Fitting a nanobody to a GAF domain-containing protein

A binder at this site had to cover hydrophobic side chains while accommodating the charged groups and exposed backbone around them, which are costly to strip of water unless they receive new partners. The target was a GAF domain-containing protein from Alphaproteobacteria, and the binder was a nanobody. All structures and binding outcomes here came from computation, and none was measured.

Target sequence: MFPVPYNDAQRLKSLESYKILDTPTEEAFDHLTRLARAEFGTPFTMLSLVDSTRQWCKSRQGFDAVETPRDMAFCSHTILSDEPLVILDATRDARFRCSPLVCHKPGIRFYAGAPLINREGLRLGSFCVMDTEACAGFPLEEVRELQDFAHFAMQLIEMRRPVEHMSLPTPEREHPAKGTFEPSLVFLTPKDRHWPH

Starting nanobody: QVQLQESGGGLVQPGGSLRLSCSASGSTLRIFESGWYRQALGKQRELVANIGLFGMTNYIDSVKGRFTISRDNAKNMVYLQMNSLKPEDTAVYFCNAQQLSGRPGGKEYSYWGQGTQVTVSS

Folding the sequences together gives this model.
Amino acid sequence: MFPVPYNDAQRLKSLESYKILDTPTEEAFDHLTRLARAEFGTPFTMLSLVDSTRQWCKSRQGFDAVETPRDMAFCSHTILSDEPLVILDATRDARFRCSPLVCHKPGIRFYAGAPLINREGLRLGSFCVMDTEACAGFPLEEVRELQDFAHFAMQLIEMRRPVEHMSLPTPEREHPAKGTFEPSLVFLTPKDRHWPH
Amino acid sequence: QVQLQESGGGLVQPGGSLRLSCSASGSTLRIFESGWYRQALGKQRELVANIGLFGMTNYIDSVKGRFTISRDNAKNMVYLQMNSLKPEDTAVYFCNAQQLSGRPGGKEYSYWGQGTQVTVSS
């Protein structure tokens, strides 16, 4: 049994619109999970989407399975709130201490996951890191970094959704920061209300 | 309730190969581990291989490198590819599934197939 957000039907319909479930691996997503694994130093990293009965991994590091049953997945709880879910020791958490992920292999102890929140505010899944050893803490700086990874992952997912003719998202570029704001030309111009000076 | 049905057993010569299949039907949600056990005549049933969460697999030492467990969640199928078969692999092979109860308390249930005979002629 798993918690169901009040808007799960709407959430699942939105998830299907991205046409991302059961698609092959893609380097853009794998690059993010690889970077996160190195940054956080955890054995498992996952970009997951929570479907009706399963958690499905668009990208994963450290293990060789693309899905977990929804009622056993930590990410099923991550989608219940806009705030990241941090569990320092899953054996001490009433929600998870009897989960097969904790009681059997792999024996997860630490989980930190940030929700993948789309433009409509729907939480499609989680960008998360996990460890078989409990963690003494997960400071706010690391929570913020995890949220940044989730944000970038969600931007990649947004690019898959068919674009309505009347509105398109403003493109976001990742490159060395110099405080530069450069309007980029895609099919639509960036929309800014004001340009200082 | 989960019903398991094995197929693919038979008679083979030493060095041969067989592929066992296990079909799961019924209330198959919350299955977190599936596997194969075997029971030779006069012996206790023993684990051969299982596959669980995160794709974690285990194999008894005597079959490592020769047997491969896999599964297809879309078809509710679990497979055991058995290569380089030896007479000591002769046994009844049973499919097993472990399921987390949907009821409060988190009880785990174990289901078994009826078994399929594998015979490796000496």
């Amino acid at each position: 049994m798993f918690p169901v957000p009040y808007n799960d039907a709407q959430r699942l319909k939105s998830l299907e619109s991205y046409k991302i479930l059961d698609t092959p691996t893609e380097e853009a997503f794998d690059h993010l999970t690889r970077l996160a694994r190195a940054e956080f130093g955890t054995p498992f990293t996952m970009l997951s989407l929570v479907d009706s009965t399963r958690q499905w991994c668009k990208s994963r590091q450290g293990f060789d399975a693309v899905e977990t049953p929804r009622d056993m997945a930590f990410c099923s709880h991550t989608i219940l709130s806009d705030e990241p879910l941090v569990i320092l020791d899953a054996t001490r958490d009433a929600r998870f201490r009897c989960s097969p992920l904790v009681c059997h292999k792999p024996g997860i102890r630490f989980y930190a996951g940030a929700p993948l929140i789309n433009r409509e505010g729907l939480r499609l899944g989680s960008f998360c890191v996990m460890d078989t050893e409990a963690c003494a803490g997960f400071p706010l700086e690391e929570v913020r970094e995890l949220q940044d990874f989730a944000h970038f992952a969600m931007q990649l997912i947004e690019m898959r959704r068919p674009v309505e003719h009347m509105s398109l998202p403003t493109p976001e570029r990742e490159h060395p920061a110099k405080g530069t704001f450069e309007p980029s030309l895609v099919f639509l111009t960036p929309k800014d209300r004001h340009w200082p000076h | 309730q989960v019903q398991l049905q094995e197929s693919g057993g038979g008679l083979v010569q030493p060095g041969g190969s067989l592929r066992l299949s296990c079909s799961a039907s019924g209330s198959t949600l919350r299955i977190f581990e599936s596997g194969w056990y075997r029971q030779a005549l006069g012996k206790q049933r023993e684990l051969v291989a299982n596959i669980g969460l995160f794709g974690m697999t285990n194999y008894i030492d005597s079959v490592k490198g020769r047997f491969t467990i896999s599964r297809d969640n879309a078809k509710n199928m679990v497979y055991l590819q058995m290569n380089s078969l030896k007479p000591e692999d002769t046994a009844v092979y049973f499919c097993n599934a472990q399921q987390l109860s949907g009821r409060p308390g988190g009880k785990e249930y174990s289901y078994w197939g009826q078994g399929t005979q594998v015979t490796v002629s000496s």

Residues are numbered sequentially along each chain, not by an antibody scheme. In the starting model, the binder's CDR2 lay against a hydrophobic patch that included target Phe44, Phe63 and Leu101, while CDR1 and CDR3 converged on target Met72 and Pro100. Each mutant was built from the running best, initially the starting nanobody.

1. N58D/G102S changed binder Asn58 in CDR2, which hydrogen-bonded to target Lys105, and Gly102 in CDR3, which grazed target Met1. Predicted binding was improved, and the mutant became the running best. Asp58 rested against Lys105 and formed a salt bridge, while Ser102 still only brushed Met1. Charge pairing was the likelier explanation, although neither edit was tested alone.

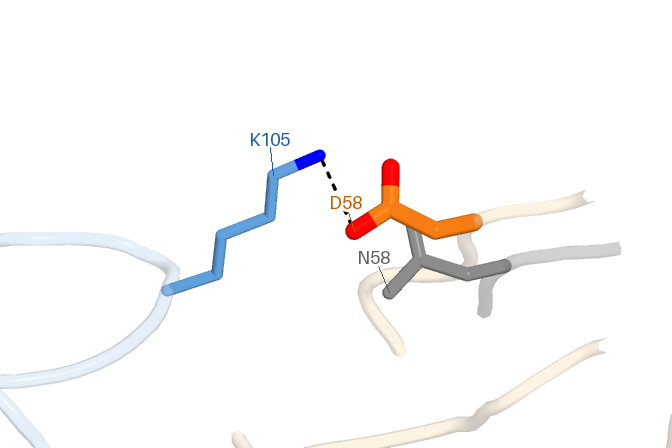
N58D is shown beside target Lys105, with the old side chain gray, the new one orange and the target blue. In every panel, a dashed line is a polar contact in that particular model; the discussion ignores those that don't recur across predictions.

2. R30Y/L53D/D58N/L100V replaced binder Arg30 (CDR1) and Asp58, salt-bridged to target Asp71 and Lys105 respectively, along with Leu53 (CDR2) and Leu100 (CDR3). Both leucines touched target Met72 and Pro100, and Leu53 also reached target Leu101. Computed binding went down sharply, and the edits were dropped. The binder could not be placed reliably. Removing salt bridges while putting a carboxylate against nonpolar residues plausibly combined several penalties.

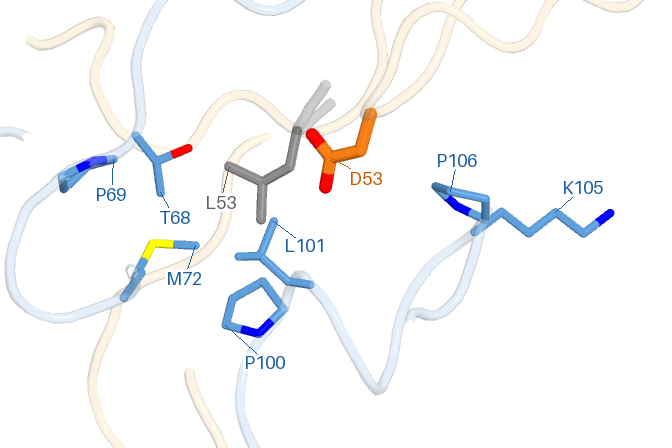
L53D is shown with target Met72, Pro100, Leu101 and nearby residues.

3. Q98A/L100W altered CDR3 at Gln98, which had no persistent target contact, and Leu100, which lay on target Met72 and Pro100. Predicted binding was essentially unchanged, so the running best stood. Trp100 additionally covered target Asp71 and Ser99 and hydrogen-bonded to the backbone of target Cys98. Binder Ser102 gained a bond to the target's Met1 backbone, while Asp58 lost its packing against target Lys105. The broader contact brought no evident net benefit.

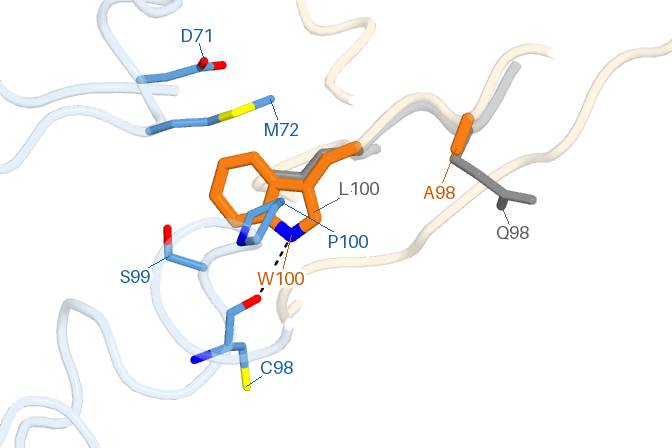
Q98A/L100W is shown with target Asp71, Met72, Cys98, Ser99 and Pro100.

4. T28I/L29S/R30G/L100W combined the same leucine replacement with changes in CDR1. There, Thr28 had no lasting partner, Leu29 touched target Thr53, and Arg30 paired with target Asp71. The mutant scored above the running best and replaced it. Ser29 and Gly30 gave up those interactions, with Gly30 only skimming target Pro69 and Met72. Trp100 spread over target Asp71, Met72, Ser99 and Pro100, and binder Ser102 hydrogen-bonded to Asp71 and the target's Met1 backbone. Removing the arginine may have freed Asp71 to engage CDR3.

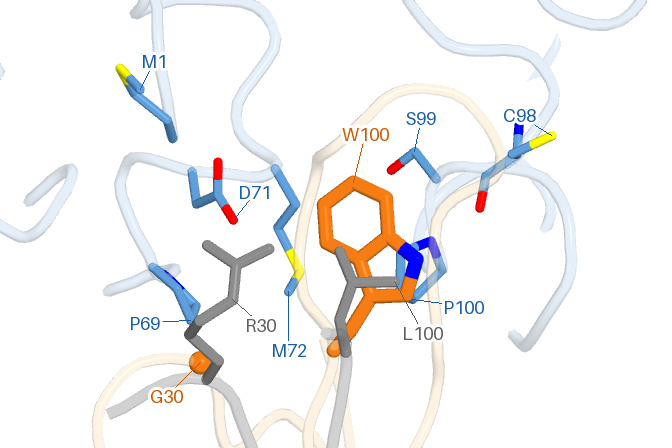
R30G and L100W are shown with target Met1, Pro69, Asp71, Met72 and Cys98 through Pro100.

5. F32Y/F54E/R103G/G105R involved every CDR. Binder Phe32 contacted target Met72, Pro100 and His104, while Phe54 sat among target Phe44, Phe63, Leu101, Pro106, Ile108 and Met130. Binder Arg103 leaned on target Met1, and Gly105 grazed target Cys98. A large predicted loss followed, and nothing was kept. No dependable binding arrangement emerged. Burying glutamate in the hydrophobic pocket was a likely cause, though the other edits may have contributed.

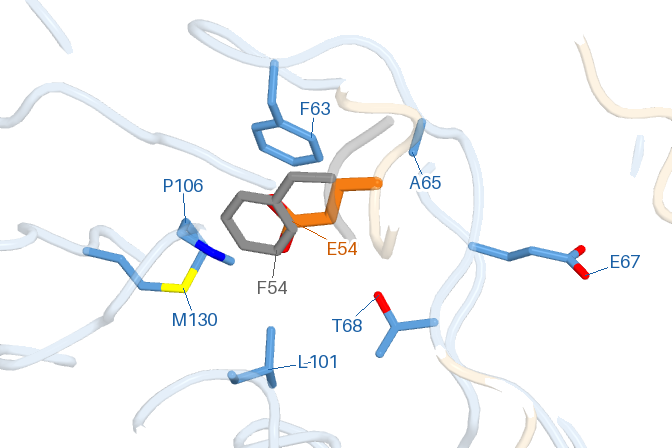
F54E is laid onto the earlier design's pose, among target residues including Phe63, Leu101, Pro106 and Met130.

6. F32W/G55T/M56D changed binder Phe32, beside target Met72, Pro100 and His104, together with Gly55 and Met56 in CDR2. Gly55 lightly touched target Ala65, and Met56 lay against target Phe44, Lys105 and Pro106. This mutant scored far below the running best and was discarded. Its position was too uncertain for contacts to be read. Crowding by the larger residues and loss of methionine's nonpolar surface were both possible reasons.

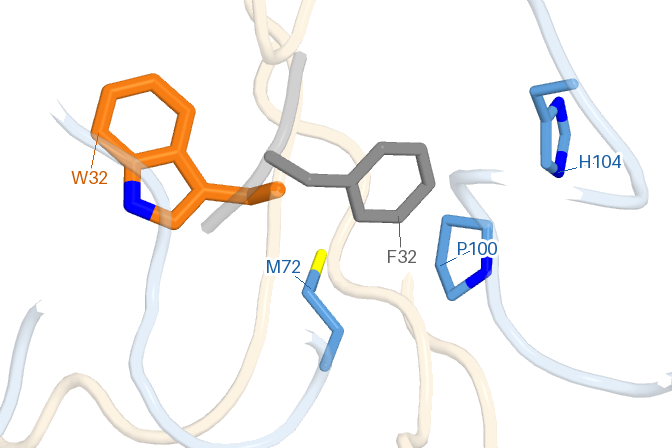
F32W is laid onto the earlier design's pose beside target Met72, Pro100 and His104.

7. F54Y/S102T added a hydroxyl to the binder's pocket residue Phe54 and a methyl to Ser102, the partner of target Met1 and Asp71. Predicted binding was greatly reduced, leaving the running best in place. The binder shifted: Tyr54 lost target Phe44, Thr102 lost the Asp71 bonds, and framework Asn73 no longer hydrogen-bonded to target Glu67. Such small additions suggested a tight fit at one or both positions.

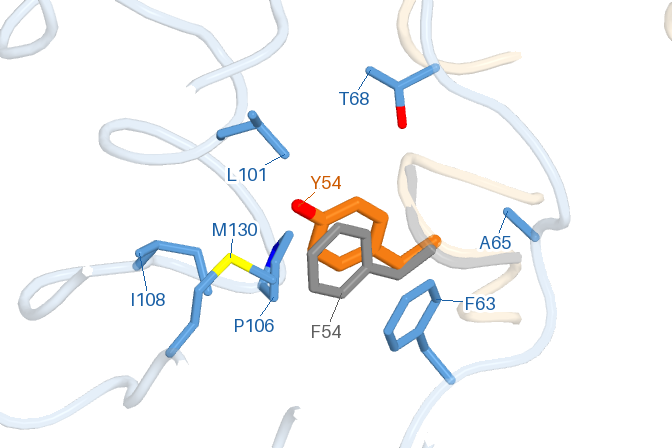
F54Y is shown among target residues including Phe63, Ala65, Leu101, Ile108 and Met130.

8. M56W/S102L replaced binder Met56, which touched target Phe44, Lys105 and Pro106, and Ser102, bonded to target Met1 and Asp71. The pair was expected to reduce affinity substantially and was not retained. Trp56 missed Phe44, and Leu102, lacking a hydroxyl, merely brushed Asp71. The binder moved, gaining a salt bridge from its Arg71 to target Asp64 but pulling its Phe32 and Leu53 off target Met72. The new charge pair apparently could not offset these losses.

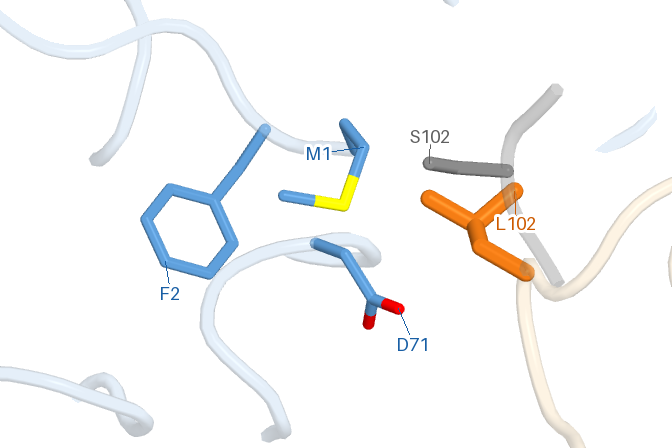
S102L is shown with target Met1, Phe2 and Asp71.

9. W100L/R103K restored leucine where binder Trp100 covered target Asp71, Met72, Ser99 and Pro100, and exchanged Arg103, which rested on target Met1. Computed binding went down, so both original residues stayed. Leu100 kept only Met72 and Pro100, and Lys103 scarcely reached Met1. Binder Ser102 lost its Met1 bond, and Asn73 left target Glu67. The broad indole may have helped seat CDR3 in this background, but its effect could not be separated from the arginine's.

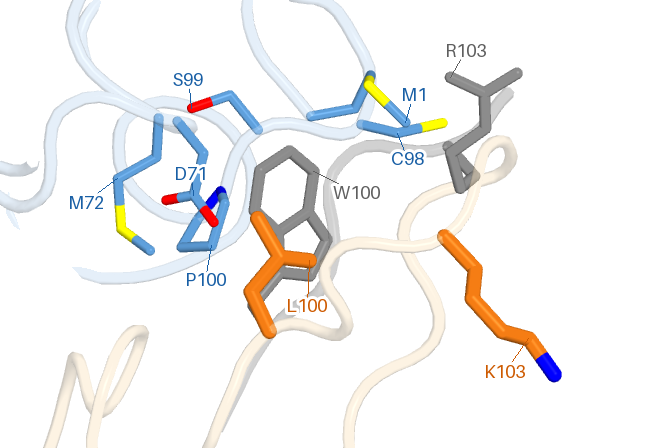
W100L/R103K is shown with target Met1, Asp71, Met72 and Cys98 through Pro100.

10. Q98A/P104A/S110D changed binder Gln98, Pro104 and Ser110, all CDR3 residues without sustained target contact. The result was a predicted gain, and all the edits entered the running best. The new residues did not engage the target either, so the contacts did not explain the result. An effect on loop conformation was one untested possibility.

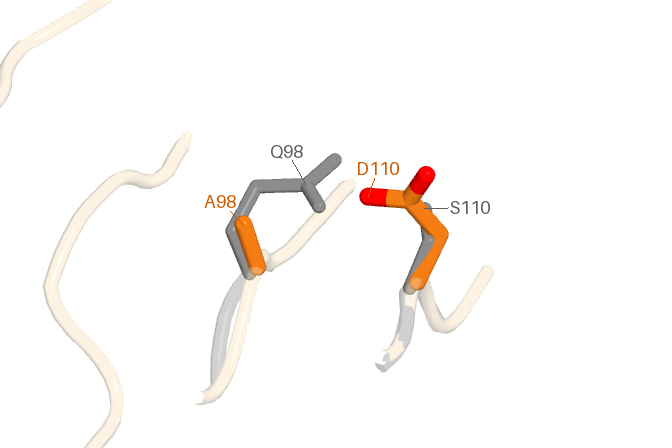
Q98A and S110D are shown, with no target residue near enough to draw.

11. D58Y/S101T replaced binder Asp58, salt-bridged to target Lys105, and Ser101 in CDR3, at the edge of target Asp71. The mutant scored below the running best and was set aside. Tyr58 found no stable partner, Thr101 remained marginal, and binder Leu53 lost target Met72. As with the first mutant, the outcome was consistent with a useful negative charge opposite Lys105.

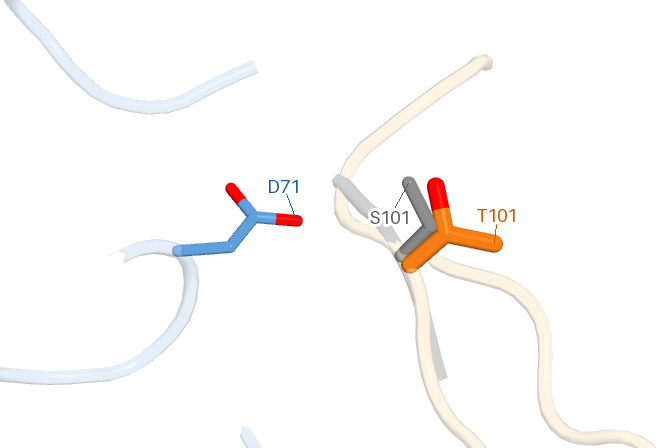
S101T is shown beside target Asp71.

12. F54W/S102A enlarged binder Phe54 in the hydrophobic pocket and trimmed Ser102, which hydrogen-bonded to target Met1 and Asp71. Predicted binding was reduced, and neither edit was carried forward. Trp54 kept the pocket's side-chain contacts, added target Met46 and Ala65, and traded a backbone bond with target Asp64 for a hydrogen bond to target Thr68. Ala102 lost the serine's bonds, and binder Asn73 left target Glu67. The pocket seemed able to hold tryptophan, so the cost may have lain in the lost polar contacts.

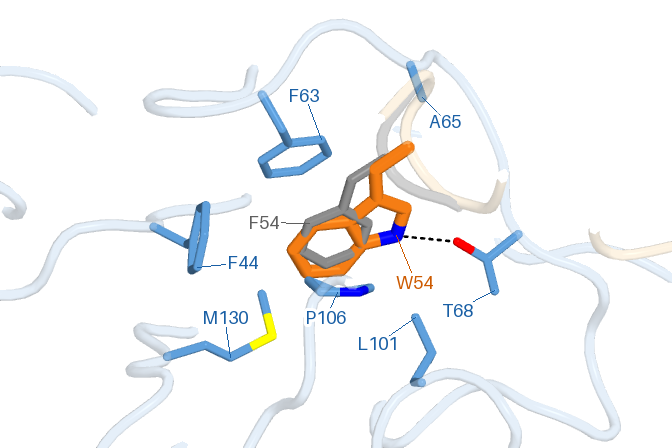
F54W is shown among target residues including Phe44, Phe63, Thr68, Leu101 and Met130.

13. L53G/W100H/S101Y changed binder Leu53 and Trp100, which shared target Met72 and Pro100, and Ser101, near target Asp71. In the running best, Trp100 also hydrogen-bonded to the target's Cys98 backbone. Computed binding fell steeply, and the edits were rejected. The model gave no trustworthy placement. Glycine and histidine probably left too little nonpolar surface for this patch, and tyrosine may have crowded it.

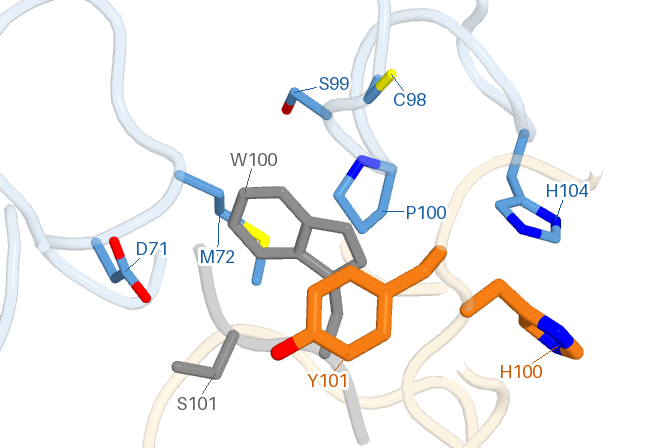
W100H and S101Y are laid onto the earlier design's pose near target Asp71, Met72, Cys98 through Pro100, and His104.

14. G30S/F32Y/G55Y replaced binder Gly30, which skimmed target Pro69 and Met72, Phe32, which met target Met72, Pro100 and His104, and Gly55, close to target Ala65. The outcome was a predicted loss, and the running best held. Ser30 stayed peripheral, while Tyr32 kept the ring's contacts and added a hydrogen bond to His104. Tyr55 pressed against target Asp64 and Ala65, and neighbouring Phe54 lost its Asp64 backbone bond and its contact with target Ile108. Bulk at position 55 may have disturbed the seating of Phe54.

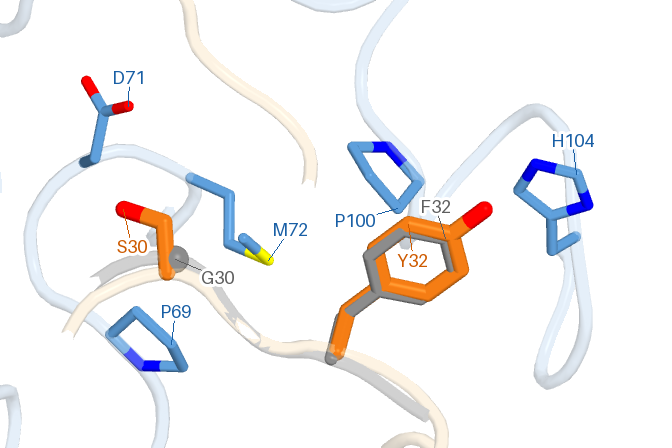
G30S and F32Y are shown with target Pro69, Asp71, Met72, Pro100 and His104.

15. G30D/L53A/G55S/S102I changed the same lightly contacting glycines, plus binder Leu53, on target Met72, Pro100 and Leu101, and Ser102, bonded to target Met1 and Asp71. The combination was expected to reduce affinity severely and was dropped. No binding mode could be assigned with confidence. Shortening the leucine and removing the serine hydroxyl were plausible costs, as was placing an aspartate near Asp71.

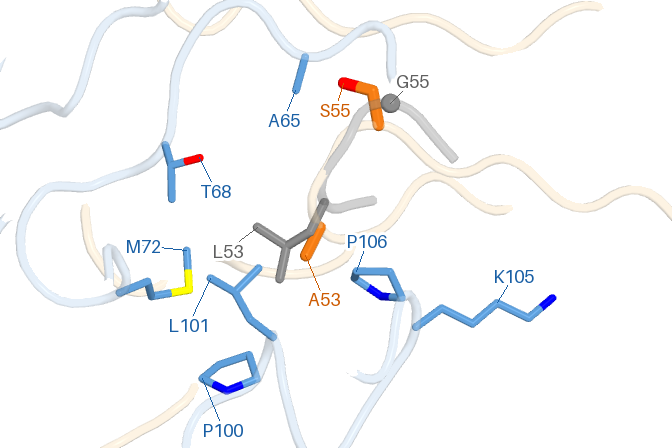
L53A and G55S are shown with target residues including Ala65, Met72, Pro100 and Leu101.

The best design overall was mutant 10, which carried T28I/L29S/R30G/N58D/Q98A/L100W/G102S/P104A/S110D. Its interface was confidently modelled, and its predicted binding was greatly improved over the start.

Final nanobody: QVQLQESGGGLVQPGGSLRLSCSASGSISGIFESGWYRQALGKQRELVANIGLFGMTDYIDSVKGRFTISRDNAKNMVYLQMNSLKPEDTAVYFCNAAQWSSRAGGKEYDYWGQGTQVTVSS

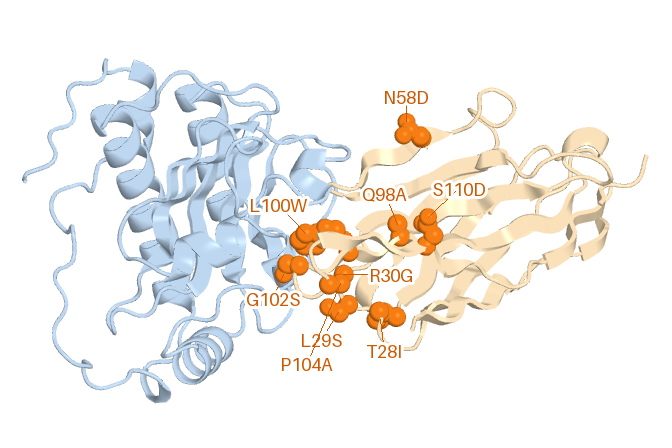
The final complex is shown with the target pale blue, the binder pale orange and the side chains that differ from the start as orange spheres.

The predictions favored a hydrophobic centre. Binder Phe54 filled the pocket around target Phe44, Phe63 and Met130, with Met56 alongside and a small Gly55 between them. Binder Phe32, Leu53 and Trp100 covered target Met72 and Pro100, although the tryptophan was part of a gain only when CDR1 changed too, including glycine at position 30.

Around that centre, the predictions favored matched polar partners: binder Asp58 for target Lys105, Ser102 for target Asp71 and the Met1 backbone, and Asn73 for target Glu67. Binder Arg103 and Glu108 added contacts with target Met1 and His104. Because edits always came in groups, these preferences remained inferences. The changes to avoid, on this evidence, were charge at binder positions 53, 54 or 56, a shortened side chain at 53, bulk at 55, and replacement of Ser102, even when the mutant made new contacts elsewhere.